User: The target is a thioredoxin family protein from Tenacibaculum.

Target sequence: MKNIILTLFFFISTFLNAQKANGIIWHDNIEVSVKRALKENKQVLVYFSGSDWCKPCMELKTKVFDSTFFKKEVENKYVLVNIDFVLDRKKLTKEHLEYIEKSAEKYNEKGAFPLVIILSKKGKVIQSIDGYKSETAEYYVNTYLK

Starting minibinder: MEEEIREILEELEKEIKRLGPDSEEARKMLKYLKEKYKKADFSDSKEVGELLIMMFRVLRKLRQ

Modelled complex:
């Protein structure tokens, strides 16, 4: 009985720590995030990805967006939005699939993946970063996001 | 990935067939998308992204 309780405690602690280590929040709605950015006096970073088909998107996420440097440098500047244009459409509701396409029609007409856009707190496009050239997190943030 | 994109293209074709003879613009787009699919380099995310965006845009508009 004592060994079972200790095992459960270790599992709970490990799970909580993993979530805290991944403390960046990516929203899935641009319009809601623009309203949030206005309240918090931030801009909006919108990331158009293809998580189940786009290799350079996966690389950008792993090398830059998942890095400690990115989290530290951007958490006070941007509300983060990920619009994920998945091939496996069964994982999403019909309404969310329509939202993804409408968002791309407005902000990603040509179908660039990855595409990163910066919106003002009023929802205007300030900057567009097309593609990923395997930059380091430090170079990417200092070059494009400052 | 190639197979999943083919399935989306088949879905497009089914939706366009439901429109009947008034679907000339949609049939021209389907023909264009079929040619783009046949020639696509599926290791090139730019070509795949352009193809997917056009296919999903047409699907959404057909279902209006």
């Amino acid at each position: 009985m004592k060994n079972i309780i200790l095992t459960l405690f270790f599992f709970i602690s490990t799970f909580l720590n993993a979530q805290k280590a991944n403390g960046i929040i990516w929203h899935d709605n641009i319009e809601v995030s623009v309203k949030r950015a206005l309240k918090e006096n931030k801009q909006v970073l919108v990331y158009f990805s293809g998580s189940d088909w786009c290799k350079p998107c996966m690389e950008l996420k792993t090398k830059v967006f998942d890095s400690t440097f990115f989290k530290k440098e951007v958490e006070n500047k941007y509300v983060l939005v990920n619009i994920d244009f998945v091939l496996d459409r069964k994982k999403l509701t019909k309404e969310h699939l329509e939202y993804i396409e409408k968002s791309a029609e407005k902000y990603n007409e040509k179908g660039a993946f990855p595409l990163v856009i910066i919106l003002s707190k009023k929802g205007k496009v300030i900057q567009s970063i097309d593609g990923y050239k395997s930059e380091t997190a430090e170079y990417y943030v200092n070059t494009y996001l400052k | 990935m190639e197979e999943e994109i083919r399935e989306i293209l088949e879905e497009l074709e089914k939706e366009i067939k439901r429109l009947g003879p008034d679907s000339e613009e949609a049939r021209k787009m389907l023909k264009y998308l079929k040619e783009k699919y046949k020639k696509a380099d599926f290791s090139d995310s730019k070509e795949v992204g352009e193809l997917l965006i056009m296919m999903f845009r047409v699907l959404r508009k057909l279902r209006q």

Expert: Every structure and change in binding described here is a computed prediction, not a measurement.

User: What happens with tyrosine in place of the binder's Leu59, in helix 3?

Expert: It brings a large predicted loss. Tyrosine only grazes the target's Arg89, as leucine does, while the binder's Lys61 loses its salt bridge to the target's Glu105 and the binder's Arg63 moves away from Arg89. These shifts don't explain so large a drop. The starting design remains the parent.

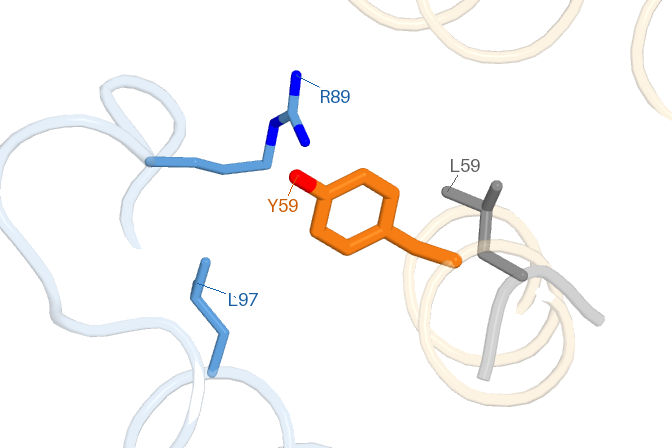
Tyrosine (orange) in place of Leu59 (gray), with the target's Arg89 and Leu97 (blue). Here and below, any dashes link polar atoms that lie close in one sampled model; the text goes by what most predictions agree on, which may be fewer bonds.

User: And methionine in place of Ile53, on the same helix?

Expert: That mutant shows a predicted loss. Methionine keeps isoleucine's contacts with the target's Phe85, Gly111 and Phe113 and adds Ala104, while the Lys61 salt bridge goes. A long, flexible chain may suit this spot less than a compact, branched one.

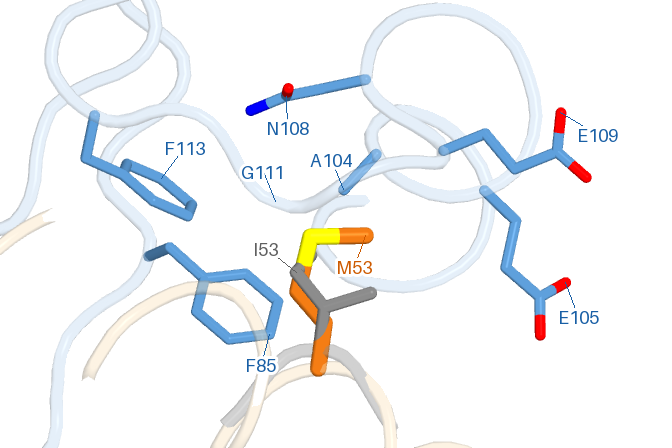
Methionine in place of Ile53, with target residues including Phe85, Ala104, Gly111 and Phe113.

User: What about leucine in place of Arg60, further along helix 3?

Expert: The swap gives a predicted loss. Arginine lies against the target's Glu101 and Lys102 and forms salt bridges with Glu101 and Glu105. Leucine touches the same residues but cannot pair with their charges, which probably matters on this acidic helix. The binder's Arg63 picks up Glu101, while its Glu11 and Phe56 let go of the target's Arg89.

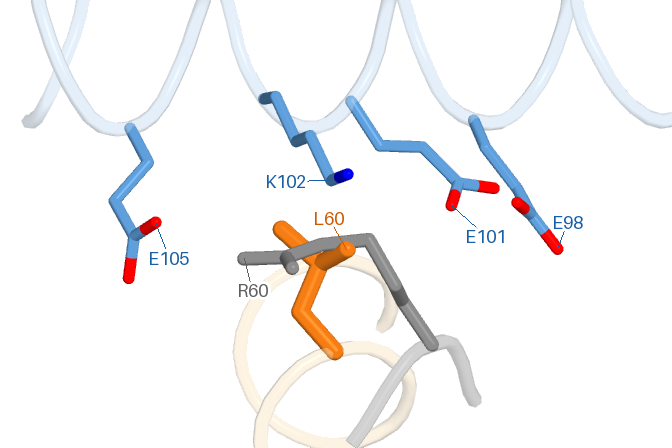
Leucine in place of Arg60, with the target's Glu98, Glu101, Lys102 and Glu105.

User: Over in helix 1, how does leucine in place of Ile8 fare?

Expert: Predicted binding is essentially unchanged. Isoleucine brushes the target's Leu87, whereas leucine rests against Arg89. The new contact appears to add little, and Ile8 stays.

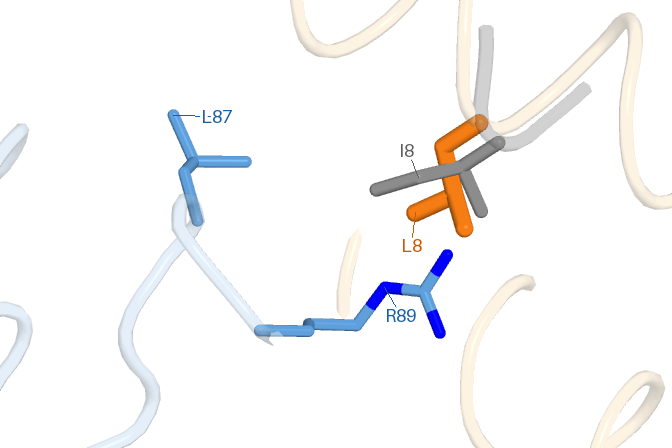
Leucine in place of Ile8, with the target's Leu87 and Arg89.

User: What does lysine in place of Arg60 do?

Expert: The predicted loss is large. Lysine keeps the salt bridge to the target's Glu105 but gives up the one to Glu101, along with the packing against Glu101 and Lys102. The binder's Lys61 also loses Glu105. Charge alone seems insufficient: arginine's longer reach and broad guanidinium group may be what lets it span these glutamates.

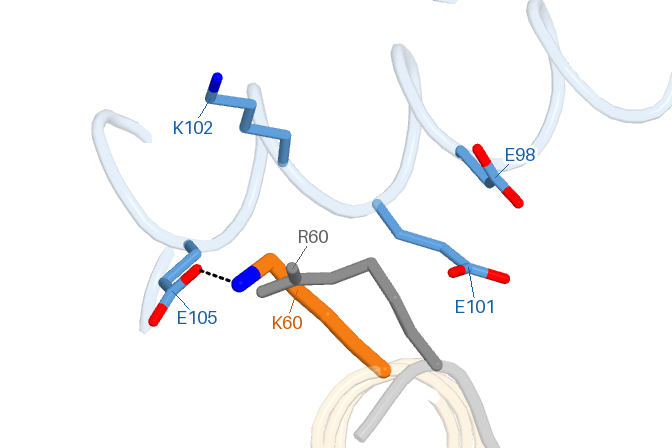
Lysine in place of Arg60, with the target's Glu98, Glu101, Lys102 and Glu105.

User: And glutamine in place of Arg60?

Expert: This too is a large predicted loss. Glutamine rests on the target's Lys102 and hydrogen bonds to its backbone and to Glu105, but arginine's salt bridges are gone, as is that of Lys61. Neutral hydrogen bonds look like a poor substitute.

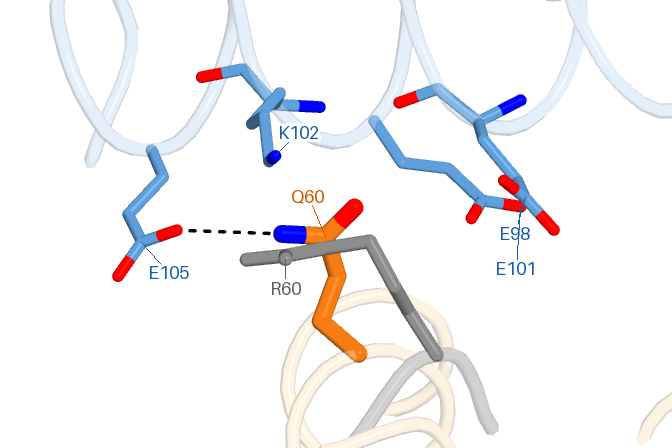
Glutamine in place of Arg60, with the target's Glu98, Glu101, Lys102 and Glu105.

User: A helical turn earlier, what about leucine in place of Arg57?

Expert: There is no clear predicted change, so the parent stands. Arginine forms a salt bridge with the target's Glu101 and a hydrogen bond to the Glu109 backbone. Leucine instead lies against Glu105 and Glu109, and the binder's Ile53 also reaches Glu109, so packing may offset the missing polar bonds. The Lys61 salt bridge disappears here as well, suggesting that its absence alone doesn't explain the earlier losses.

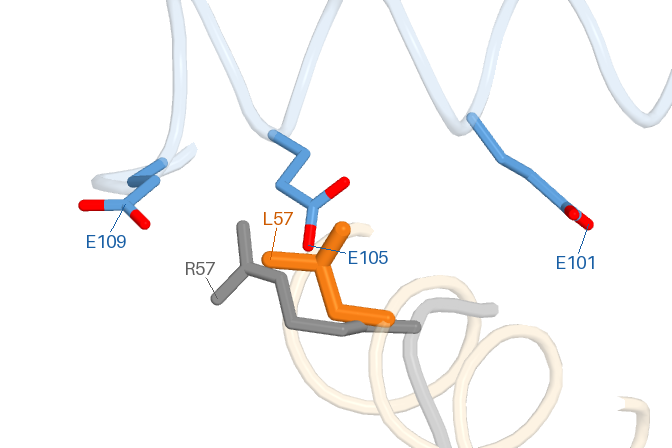
Leucine in place of Arg57, with the target's Glu101, Glu105 and Glu109.

User: How about serine in place of Glu50, also in helix 3?

Expert: The prediction hardly moves. Glutamate only skims the target's Lys110 and Gly111. With serine, the binder's backbone hydrogen bonds to that of Gly111, without evident benefit. Glu50 is kept.

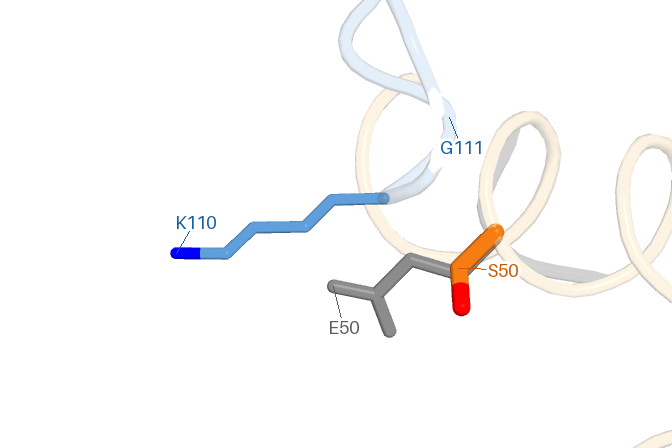
Serine in place of Glu50, with the target's Lys110 and Gly111.

User: What comes of lysine in place of Arg57?

Expert: A predicted loss follows. Lysine makes only glancing contact with the target's Glu109, without arginine's salt bridge to Glu101 or its backbone hydrogen bond. Unlike leucine, it offers no packing in return, which may be the difference.

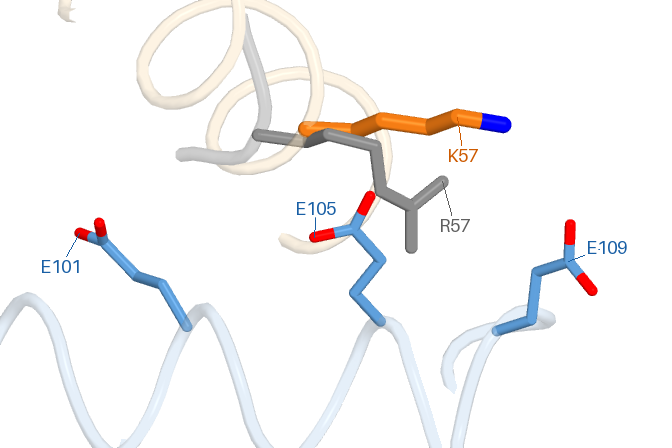
Lysine in place of Arg57, with the target's Glu101, Glu105 and Glu109.

User: And tyrosine in place of Arg57?

Expert: Tyrosine also gives a predicted loss. Its ring lies against the target's Glu105, but arginine's links to Glu101 and Glu109 vanish. Leucine reaches Glu109 as well as Glu105, so the rigid ring may be a less complete replacement.

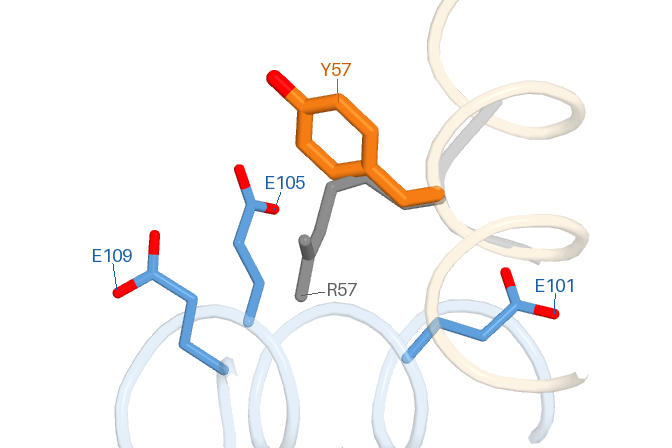
Tyrosine in place of Arg57, with the target's Glu101, Glu105 and Glu109.

User: Near the start of helix 3, what does methionine in place of Ser45 do?

Expert: It comes out about level with the parent in predicted binding. Serine sits against the target's Cys54 and Pro56. Methionine keeps Pro56 and trades Cys54 for Trp53, apparently an even exchange. Ser45 stays.

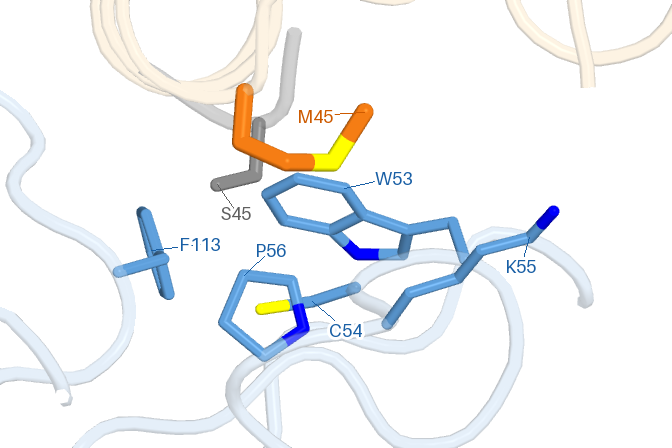
Methionine in place of Ser45, with target residues including Trp53, Cys54 and Pro56.

User: What about valine in place of Ile53?

Expert: This is a predicted gain, and the mutant becomes the parent. Valine keeps the contacts with the target's Phe85, Gly111 and Phe113 despite being a carbon smaller, and the binder's Glu50 gains a backbone hydrogen bond to Gly111. That bond brings no benefit in the Ser50 mutant, so the likelier reason is that a smaller branched side chain seats the helix more comfortably.

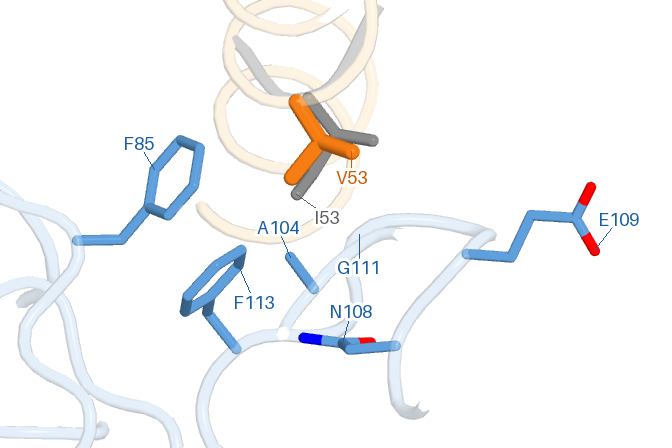
Valine in place of Ile53, with target residues including Phe85, Gly111 and Phe113.

User: From that parent, how does tyrosine in place of Val53 fare?

Expert: It suffers a large predicted loss. Tyrosine keeps the target's Phe85 and Gly111 and hydrogen bonds to the backbones of Asn108 and Glu109, but leaves Phe113. The binder's Ser45 shifts its hydrogen bond from the backbone of the target's Phe113 to that of Lys55, and the Glu50–Gly111 and Glu11–Arg89 links between binder and target break. The ring is probably too bulky and displaces the binder.

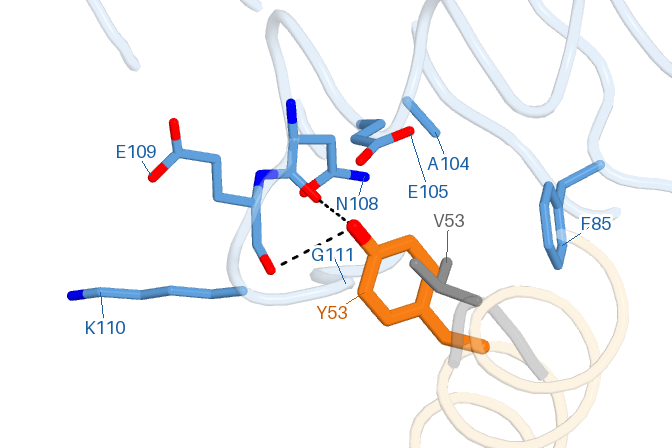
Tyrosine in place of Val53, with target residues including Phe85, Asn108, Glu109 and Gly111.

User: With Val53 present, what does leucine in place of Arg60 do?

Expert: Here the predicted loss is large. Leucine keeps this parent's packing against the target's Glu98, Glu101 and Lys102, but not the salt bridges. The binder's Arg57 and Lys61 both lose Glu105, and its Glu50 loses the bond to Gly111. This time Arg63 doesn't pick up Glu101, which may help explain the steeper drop.

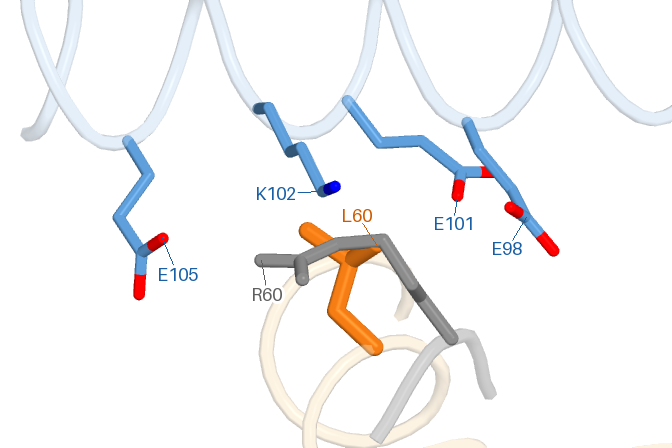
Leucine in place of Arg60 in the Val53 parent, with the target's Glu98, Glu101, Lys102 and Glu105.

User: Back in helix 1, what about leucine in place of Ile5?

Expert: The mutant is predicted to bind much like the parent. Leucine turns a faint touch on the target's Leu87 into real packing, while the binder's Ser45 loses its hydrogen bond to the Phe113 backbone. The effects may cancel, and the swap isn't carried forward.

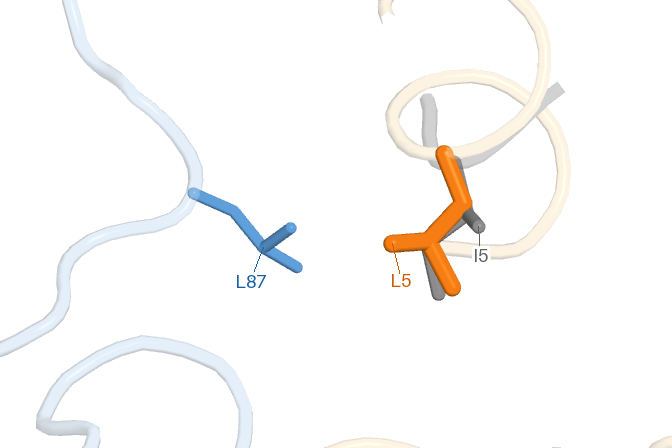
Leucine in place of Ile5, with the target's Leu87.

User: And histidine in place of Arg57?

Expert: The result is a predicted loss. Histidine touches and hydrogen bonds to the target's Glu105 but, being shorter and mostly uncharged, replaces neither arginine's salt bridge to Glu101 nor its bond to the Glu109 backbone. The binder's Arg60 also loses its bridge to Glu101, and Lys61 its bridge to Glu105, so the disturbance seems to spread.

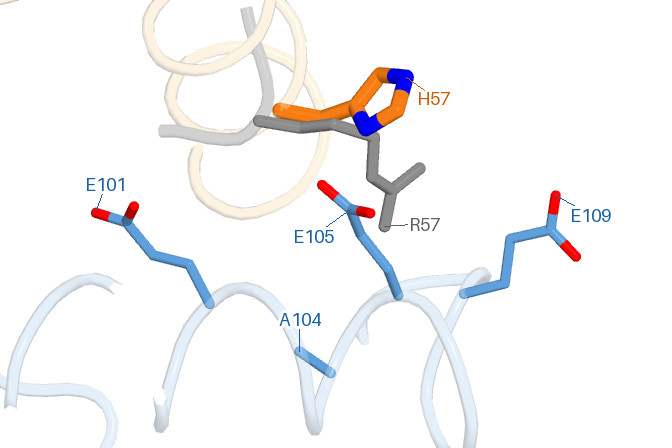
Histidine in place of Arg57, with the target's Glu101, Ala104, Glu105 and Glu109.

User: How does lysine in place of Arg57 do in this parent?

Expert: It again gives a predicted loss. Arginine's contacts with the target's Glu101, Glu105 and Glu109 go, and lysine finds no stable partner. The binder's Arg60 loses Glu98 and its bridge to Glu101, and Lys61 loses Glu105. Arg57 may help hold its neighbours in position.

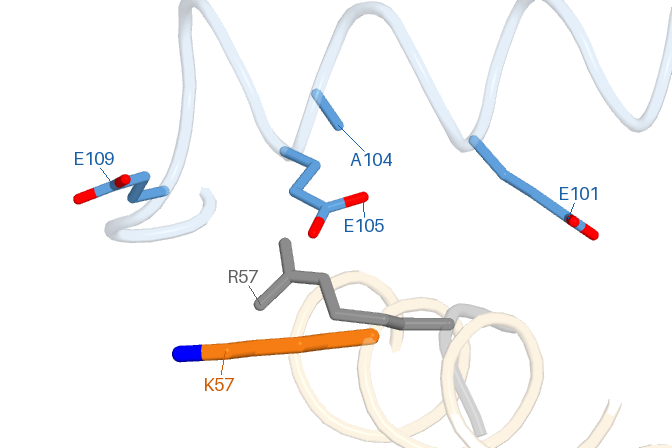
Lysine in place of Arg57 in the Val53 parent, with the target's Glu101, Ala104, Glu105 and Glu109.

User: What happens with alanine in place of Gly49, in helix 3?

Expert: The swap causes a large predicted loss. Glycine lightly touches the target's Trp53, Gly111 and Phe113, and alanine's methyl presses on Trp53 and Phe113. The binder's Ser45 and Glu50 lose their hydrogen bonds to the target's backbone, and its Arg57 no longer lies against Glu101. Alanine usually favors helices, but here even a methyl seems to prop the surfaces apart.

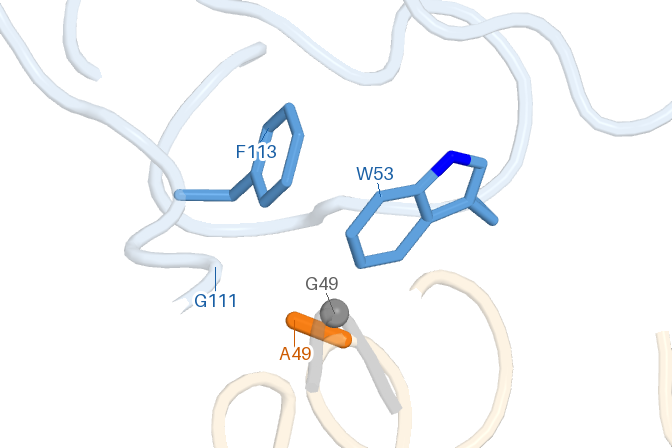
Alanine in place of Gly49, with the target's Trp53, Gly111 and Phe113.

User: And valine in place of Ile5?

Expert: Valine delivers a predicted gain and is kept. It nestles against the target's Leu87, which isoleucine only grazes. The binder's Phe56 leaves the target's Arg89 for the hydrophobic Leu92, Leu97 and Ile100, and the binder's Arg63 no longer sits near the like charge of Arg89. Since leucine also reaches Leu87 without a gain, this wider resettling is the more plausible cause.

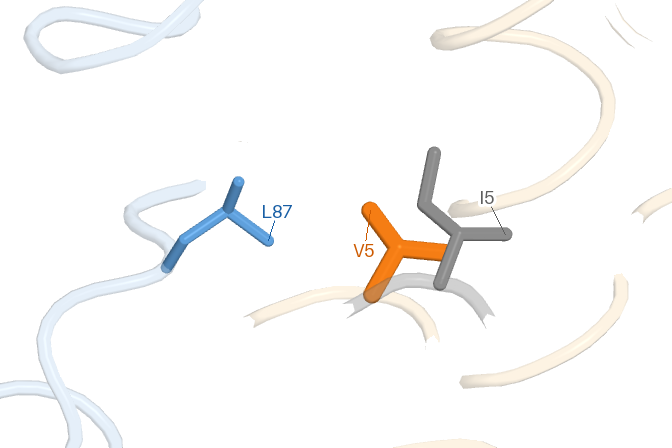
Valine in place of Ile5, with the target's Leu87.

User: Which design is best overall?

Expert: The one with valine in place of both Ile5 and Ile53. It shows a predicted gain over the start, and its interface is modelled with confidence.

Final sequence: MEEEVREILEELEKEIKRLGPDSEEARKMLKYLKEKYKKADFSDSKEVGELLVMMFRVLRKLRQ

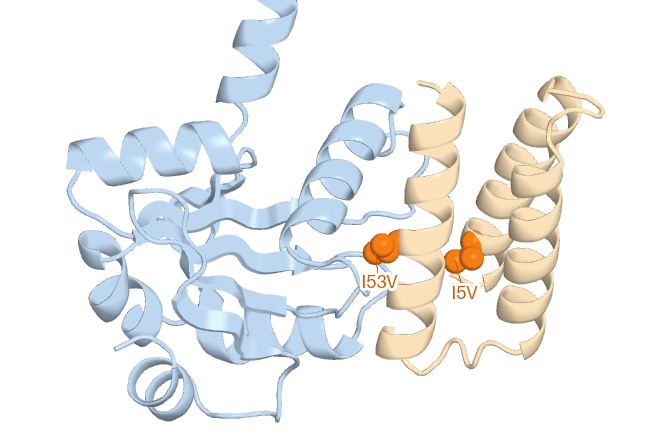
The final complex, with the target pale blue, the binder pale orange and the changed side chains, Val5 and Val53, as orange spheres.

User: So what does this target want from a binder?

Expert: The predictions favor a close-fitting helix 3 with compact side chains facing the target's aromatic residues. That means glycine at binder position 49, by the target's Trp53 and Phe113, and valine at 53, against Phe85, Gly111 and Phe113. The binder's Met1, Val5, Val48 and Leu52 cover the target's Trp53 and Leu87, with valine the best residue tried at 5. The binder's Phe56 fills the hydrophobic patch around Phe85, Leu92, Leu97 and Ile100, though it is never varied.

Opposite the target's Glu101 and Glu105, the predictions favor arginine at 60, where every replacement does worse, and at 57, where only leucine matches it. Positions 8, 45 and 50 tolerate the swaps tried. They disfavor added bulk at 49 and 53, tyrosine at 59, tyrosine or histidine at 57, and lysine as a stand-in for either arginine.